# Mutating a minibinder against a molybdopterin synthase subunit

The target is the molybdopterin synthase sulfur carrier subunit from the Terrabacteria group.

Target sequence: MASRILKAVITHEMRPHRPMKIAIKLFAGLRDRAGTGDLSVELPEGATVRDAIEAAQHNAPKKWAAPTSLMAAVNNEYVEFTDTVADGDELALIPPVSGG

Starting binder: PPSRSRFSPEFEEAIRRILALARRFRAGEISEEEFRREAEALFVRYILPHEGYTARDFEDMYNFLR

Here is the predicted structure of the unmutated complex.
Amino acid sequence: MASRILKAVITHEMRPHRPMKIAIKLFAGLRDRAGTGDLSVELPEGATVRDAIEAAQHNAPKKWAAPTSLMAAVNNEYVEFTDTVADGDELALIPPVSGG
Amino acid sequence: PPSRSRFSPEFEEAIRRILALARRFRAGEISEEEFRREAEALFVRYILPHEGYTARDFEDMYNFLR
Repeated sequence: MASRILKAVITHEMRPHRPMKIAIKLFAGLRDRAGTGDLSVELPEGATVRDAIEAAQHNAPKKWAAPTSLMAAVNNEYVEFTDTVADGDELALIPPVSGG
Repeated sequence: PPSRSRFSPEFEEAIRRILALARRFRAGEISEEEFRREAEALFVRYILPHEGYTARDFEDMYNFLR
């Protein structure tokens, strides 16, 4: 028991740090405003969907602001902006339909 | 220019159903042909009529989800 506990503590403390890589797919008007339909962003561990959206706004070829209402899906399931993302996640951003 | 962002119930439901089809396909519950056919029907009926969405958006969505 003590040997396994000590080993776990040691390996945990020595875990290498690296940023998460999130693939982002933009559709319809979001694609046009951003200048690309595909982005990749790097984020620290613990980052949220909201953080990924903000990073996409900074990384896009064209300056754009995300609409106040957006549907987001990770791994084919709806997510909230406060949900965390994981390394290698694929995030789809689906713009609202305007009543215009 | 938008005055207020919103989703119609039918549009949101269509997206939800397409996502569910994708999950079923990845789980091996339906074939790729079934997934594409059903997803395209939903897209054409409920998503494509909205401004800003085109047939290319279906292809992009399908390829992203499969």

Every complex here is a model, and every binding outcome is predicted rather than measured.

## 1. Ala22→His and Tyr53→Trp

The binder's Ala22, in helix 1, rests against target Asn76. Its loop residue Tyr53 touches target Ala28 and Pro95, hydrogen-bonding to the latter's backbone. It seems that these mutations are unfavorable to predicted binding, so the starting design remains the incumbent, the best so far. No reliable pose emerges, and either larger side chain could be responsible.

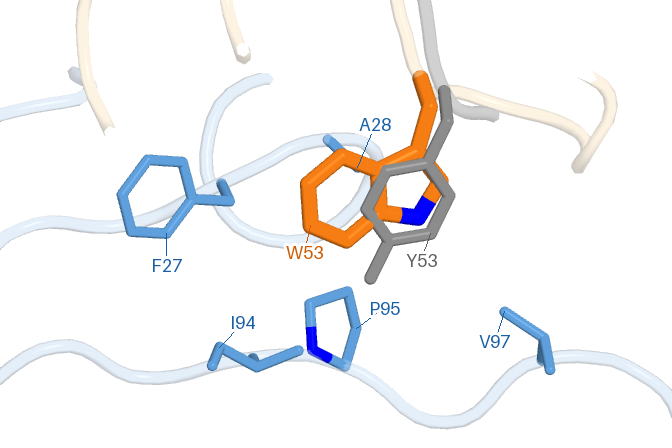
Tyr53→Trp near target Ala28 and Pro95, with the old side chain gray, the new one orange and target residues blue. These views use one predicted model apiece and draw its polar contacts as dashes; only those that persist from model to model count as bonds in the text.

## 2. Glu12→Asp and Leu65→Phe

Glu12, in helix 1, grazes target Met71 and Tyr78. Leu65, in helix 3, meets target Asn76 through packing and a backbone hydrogen bond. As for this pair, the modeled binder ends up binding about as well as before, and neither mutation is kept. Asp12 hydrogen-bonds to target Tyr78 and Phe65 adds target Ala92, but extra contacts need not bring a gain.

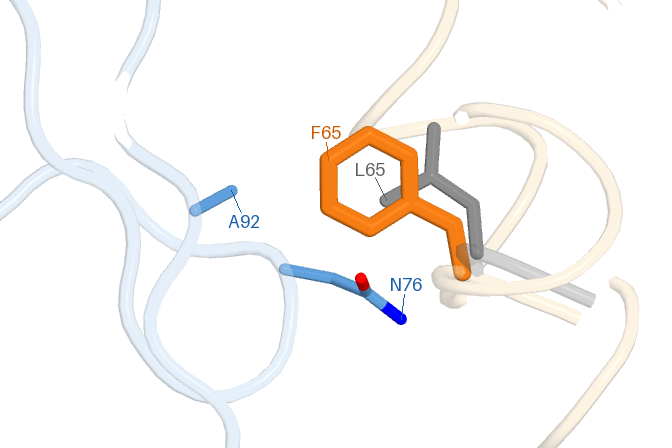
Leu65→Phe beside target Asn76 and Ala92.

## 3. Ser5→Asn and Glu12→Gln

Loop residue Ser5 only brushes target Ser69, as Glu12 does target Met71 and Tyr78. With both mutations included, the binder is expected to track the incumbent closely, so the incumbent stays. Asn5 and Gln12 make backbone hydrogen bonds to target Ser69 and Tyr78, respectively, perhaps merely replacing bonds to water.

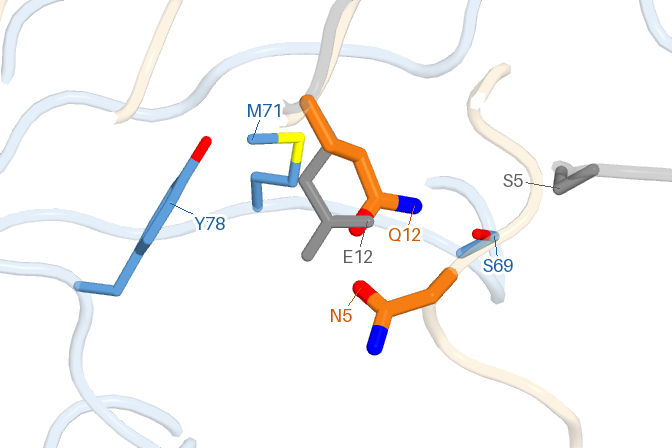
Ser5→Asn and Glu12→Gln near target Ser69, Met71 and Tyr78, with the old binder laid onto the new pose.

## 4. Ala22→Val

This variant changes only the alanine touching target Asn76. It seems that valine is highly unfavorable to predicted binding, and it is dropped. The model finds no convincing complex. Valine is bulkier than alanine and less suited to helices, and either property could matter.

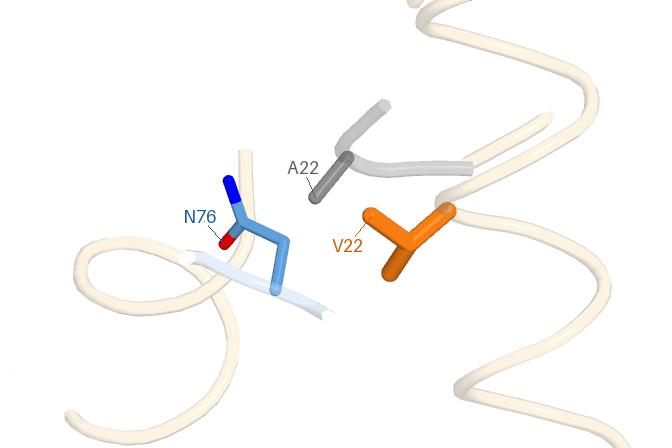
Ala22→Val beside target Asn76.

## 5. Pro2→Val

Pro2, in the binder's opening loop, has no lasting contact with the target. As for this mutation, predicted binding ends up about the same, and proline stays. Val2 is equally detached, which probably explains the indifference.

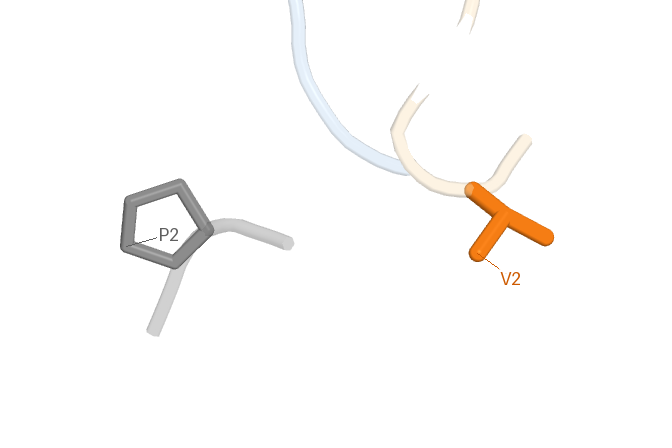
Pro2→Val, with the old binder laid onto the new pose and no target residue close enough to draw.

## 6. Phe7→Val and Ala22→Gln

Loop residue Phe7 spreads across target Ser69, Leu70, Met71, Pro95 and Pro96, while Ala22 touches target Asn76. As long as both mutations are included, the binder is predicted to fall far behind the incumbent, so they are discarded. The pose is uncertain. Position 22 is suspect after variant 4, but Val7 may contribute.

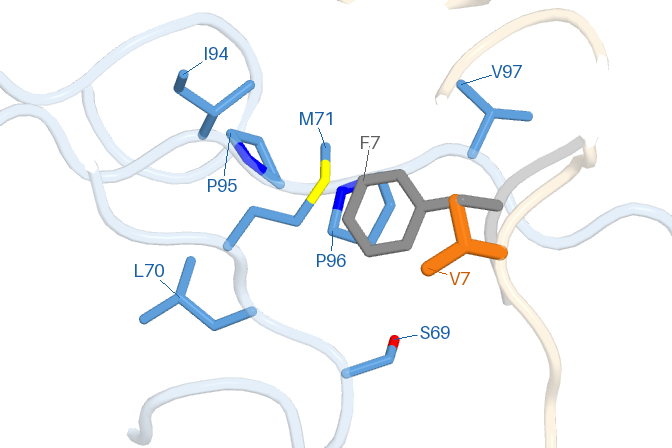
Phe7→Val near target Ser69, Met71, Pro95 and Pro96.

## 7. Ile15→Ala

Ile15, in helix 1, nestles against target Met71, Tyr78 and Ile94. It seems that alanine is unfavorable to predicted binding, and the incumbent stands. No dependable pose results, plausibly because a methyl group cannot fill this hydrophobic patch.

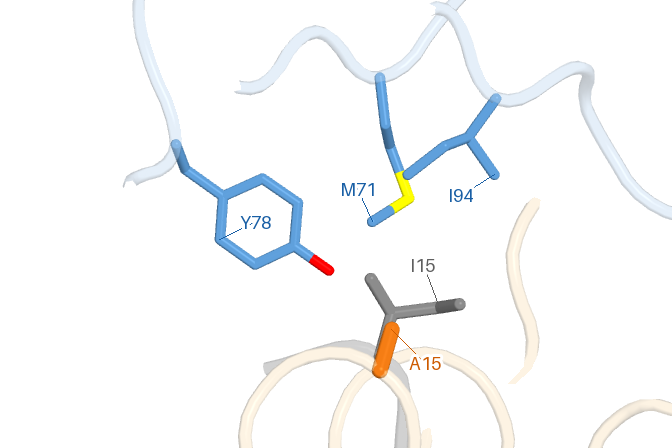
Ile15→Ala near target Met71, Tyr78 and Ile94.

## 8. Phe7→Ile and Tyr53→Asn

Both Phe7 and Tyr53 lean on target Pro95, with Tyr53 also bonding to its backbone. As for this pair, the binder ends up binding far worse in the prediction, and both are rejected. It cannot be placed with confidence. Asn53 is probably too short to do tyrosine's job, though its effect cannot be separated from Ile7's.

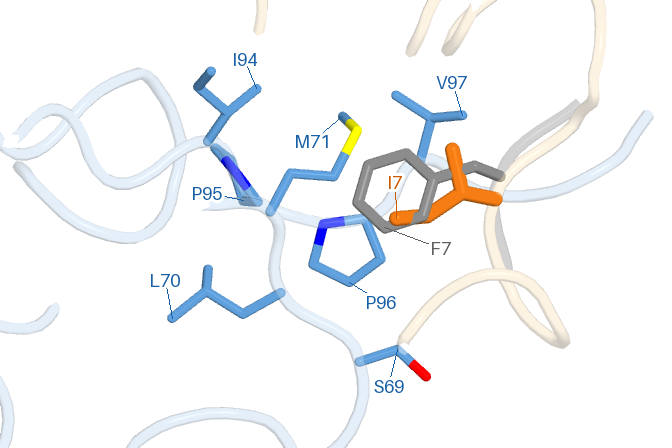
Phe7→Ile near target Ser69, Met71, Pro95 and Pro96.

## 9. Phe11→Tyr and Leu19→Asp

In helix 1, Phe11 contacts target Ile94 and Val97, and Leu19 contacts target Ala73, Asn76 and Tyr78. Carrying both mutations, the binder is expected to badly underperform the incumbent, which stays. No credible pose forms. Each mutation adds polarity to a largely hydrophobic contact, where shedding water may be costly.

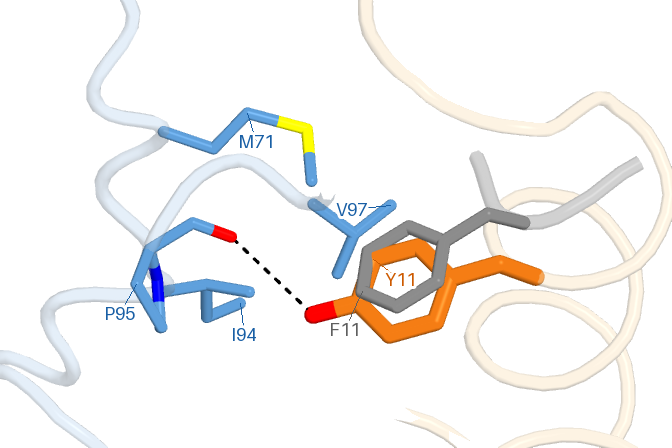
Phe11→Tyr near target Ile94 and Val97.

## 10. Phe7→Pro and Leu65→Phe

Phe7 covers target Ser69 to Met71, Pro95 and Pro96, while Leu65 meets target Asn76. It seems that this pair is favorable to predicted binding, and the variant becomes the incumbent.

Pro7 retains only target Pro96, and Phe65 preserves the contacts with target Asn76. Elsewhere, binder Glu12 settles against target Met71, and binder Tyr53 reaches target Val97. Proline may stiffen the loop, but neither mutation is tested alone. Evidently position 7 can do without an aromatic ring.

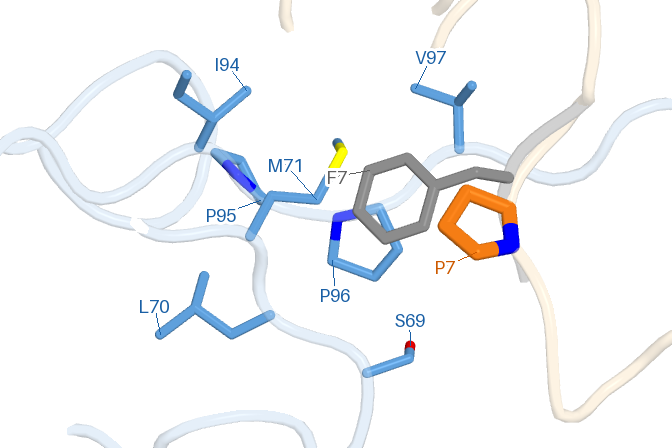
Phe7→Pro near target Ser69, Met71, Pro95 and Pro96.

## 11. Ala22→Leu and Phe64→Tyr

Ala22 adjoins target Asn76, and Phe64, in helix 3, lies against target Lys25, Glu90, Leu91 and Ala92. As for these mutations, predicted binding ends up much worse, and neither is retained. The docking is unreliable. Leucine suits helices, so if position 22 is responsible, crowding is the likelier cause.

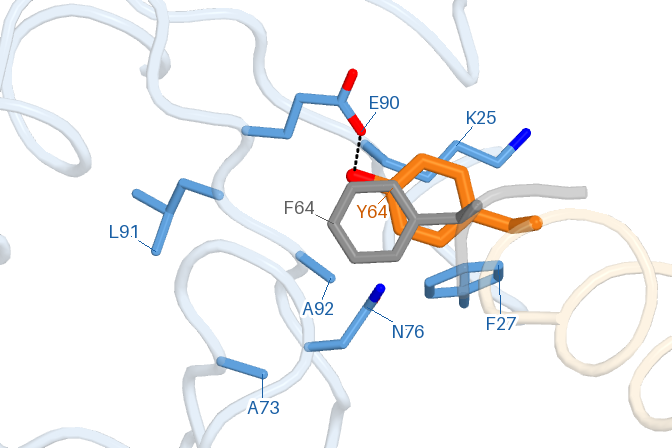
Phe64→Tyr near target Lys25, Glu90, Leu91 and Ala92.

## 12. Ile18→Leu

Ile18, in helix 1, makes no persistent target contact. As long as leucine is included, the binder is predicted to outbind the incumbent by a wide margin, and this variant takes over.

Leu18 also stays clear of the target, but other contacts shift. Binder Ser5 hydrogen-bonds to target Thr68, binder Glu51 pairs backbones with target Ser98, and binder Phe64 trades target Glu90 for Phe27. Binder Asp57 loses its bond to the target's Ala28 backbone, and binder Asp60 stops packing against target Lys25. The effect appears indirect, perhaps through a steadier helix or better internal packing.

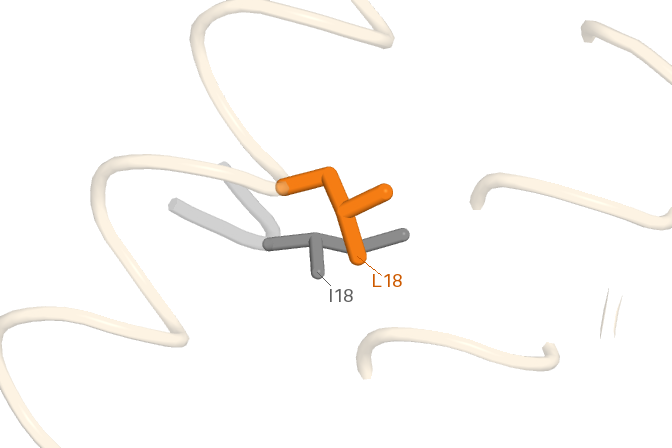
Ile18→Leu, with no target residue close enough to draw.

## 13. Phe11→Tyr and Leu19→Thr

Phe11 now contacts target Met71, Ile94, Pro96 and Val97, while Leu19 still meets target Ala73, Asn76 and Tyr78. It seems that the pair is strongly unfavorable to predicted binding, so it is set aside. No trustworthy pose appears. Even without a new charge, added polarity may be unwelcome at one or both sites.

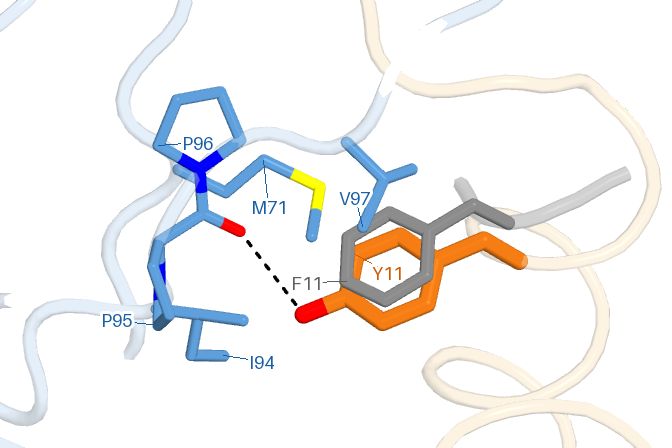
Phe11→Tyr near target Met71, Ile94, Pro96 and Val97.

## 14. Phe11→Glu

Here Phe11 alone changes, facing the same four nonpolar target residues. As for glutamate, the modeled binder ends up binding far worse, and phenylalanine stays. The complex is poorly defined, probably because a charge replaces a ring that matched its greasy surroundings.

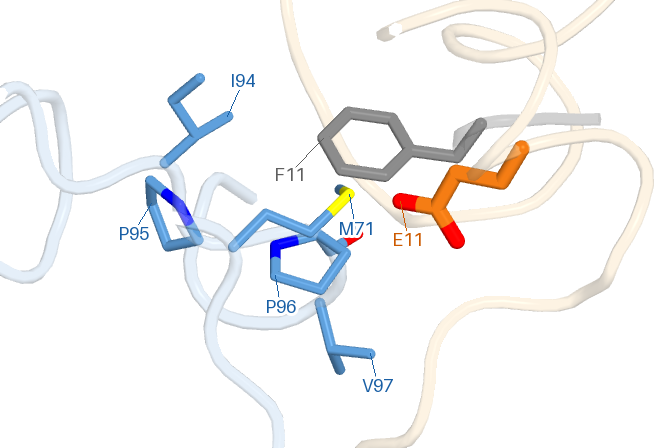
Phe11→Glu near target Met71, Ile94, Pro96 and Val97.

## 15. Ile47→Val and Phe64→Tyr

Ile47, in helix 2, skims target Val97, while Phe64 contacts target Lys25, Phe27 and Ala92. With both mutations included, the binder is expected to outbind the incumbent, and it replaces it.

Both new residues keep their predecessors' partners, while binder Ala22 and Arg23 lose packing against target Asn76. These contacts do not explain the gain, and neither mutation can claim it alone. Tyrosine's acceptance does point to Leu22 as the problem in variant 11.

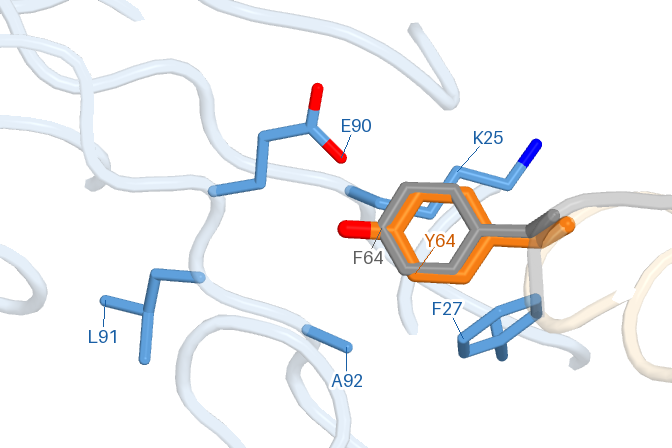
Phe64→Tyr near target Lys25, Phe27 and Ala92.

## 16. Phe11→Met and Glu51→Gln

Phe11 occupies its nonpolar patch around target Ile94, and loop residue Glu51 shares a backbone-to-backbone hydrogen bond with target Ser98. It seems that these mutations are very unfavorable to predicted binding, and the incumbent holds. No clear pose is found. Flexible methionine may be a poor substitute for a flat ring, though losing Glu51's charge could also matter.

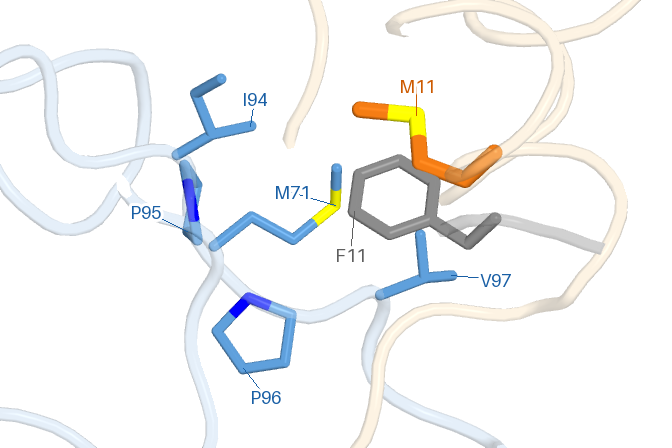
Phe11→Met near target Met71, Ile94, Pro96 and Val97.

## 17. Tyr53→Phe

Tyr53 touches target Ala28, Pro95 and Val97 and hydrogen-bonds to the Pro95 backbone. As for removing its hydroxyl, predicted binding ends up far worse, so tyrosine stays. Phe53 keeps all three packing partners but loses the bond. That strongly implicates the hydroxyl, which Trp53 and Asn53 also lack.

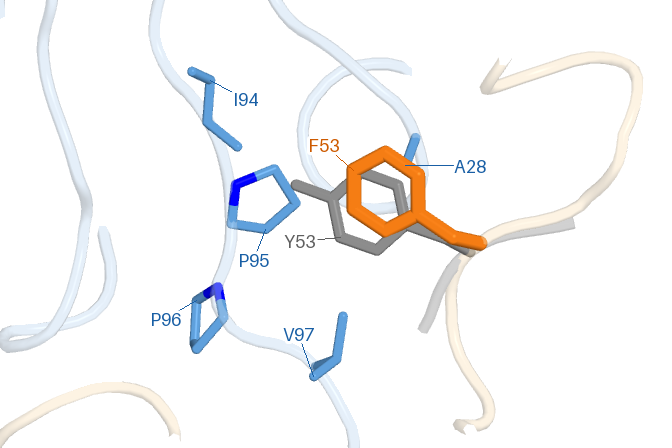
Tyr53→Phe near target Ala28, Pro95 and Val97.

## 18. Arg6→Met and Phe65→Trp

Loop residue Arg6 grazes target Ser69. Phe65 contacts target Phe27, Asn76 and Ala92, with a backbone hydrogen bond to Asn76. As long as both mutations are included, the binder is predicted to underperform the incumbent, so neither is adopted.

Met6 has no stable partner. Trp65 gains target Ile94 but loses Asn76 entirely, although binder Arg23 regains packing there and binder Glu51 makes a backbone bond to target Ser98. The larger ring may displace a useful hydrogen bond, but Met6 could share the blame.

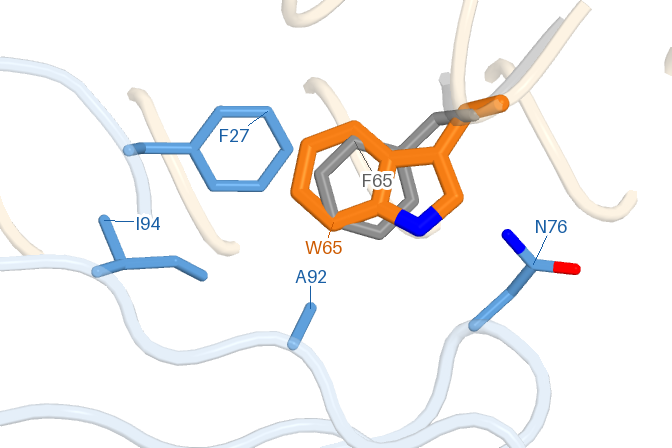
Phe65→Trp near target Phe27, Asn76, Ala92 and Ile94.

## 19. Ala22→Glu and Asp60→His

Ala22 now only brushes target Asn76. Asp60, in helix 3, forms salt bridges with target Lys25 and Arg31 and touches target Phe27. It seems that this pair is highly unfavorable to predicted binding, and it is discarded. The pose is unresolved. Histidine gives up the negative charge and glutamate enlarges position 22, so either could be responsible.

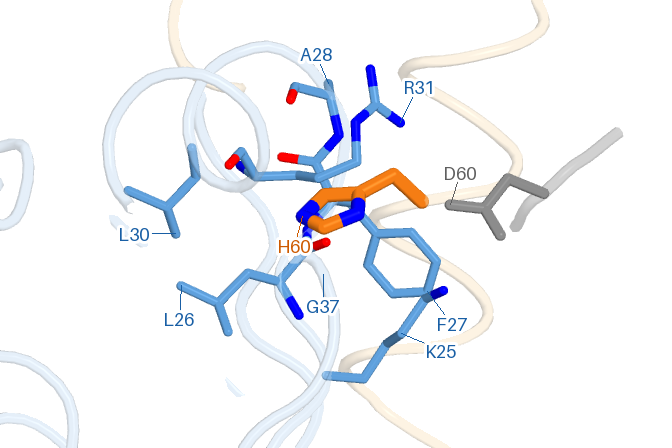
Asp60→His near target Lys25, Phe27 and Arg31, with the variant laid onto the earlier design's pose.

## What this target wants

The best design is variant 15, carrying Phe7→Pro, Ile18→Leu, Ile47→Val, Phe64→Tyr and Leu65→Phe. It is predicted to bind far better than the start, with a confidently modeled interface.

Final binder: PPSRSRPSPEFEEAIRRLLALARRFRAGEISEEEFRREAEALFVRYVLPHEGYTARDFEDMYNYFR

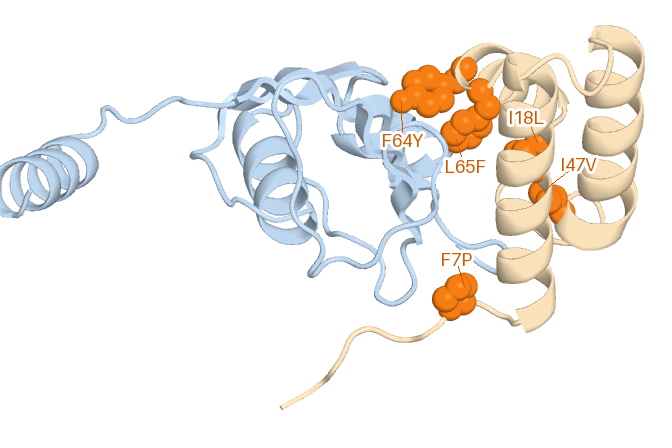
The final complex, with the target pale blue, the binder pale orange and side chains that differ from the start as orange spheres.

The predictions favor a hydrophobic face on binder helix 1, where Phe11, Ile15 and Leu19 cover target Met71, Ala73, Tyr78, Ile94 and Val97. Behind the interface they favor Leu18, and in the loop at position 53 they favor tyrosine, whose hydroxyl can reach the target's Pro95 backbone.

On helix 3, the favored design sets aromatic Tyr64 and Phe65 against target Phe27 and Ala92, and acidic Asp57 and Asp60 opposite target Arg31 and Lys25, although none is tested alone. Binder Pro7 and Val47 likewise have support only in combination.

The predictions argue against charging position 11, shrinking position 15, removing the hydroxyl at 53 or enlarging Ala22. More tentatively, they disfavor polar residues at 19 and tryptophan at 65.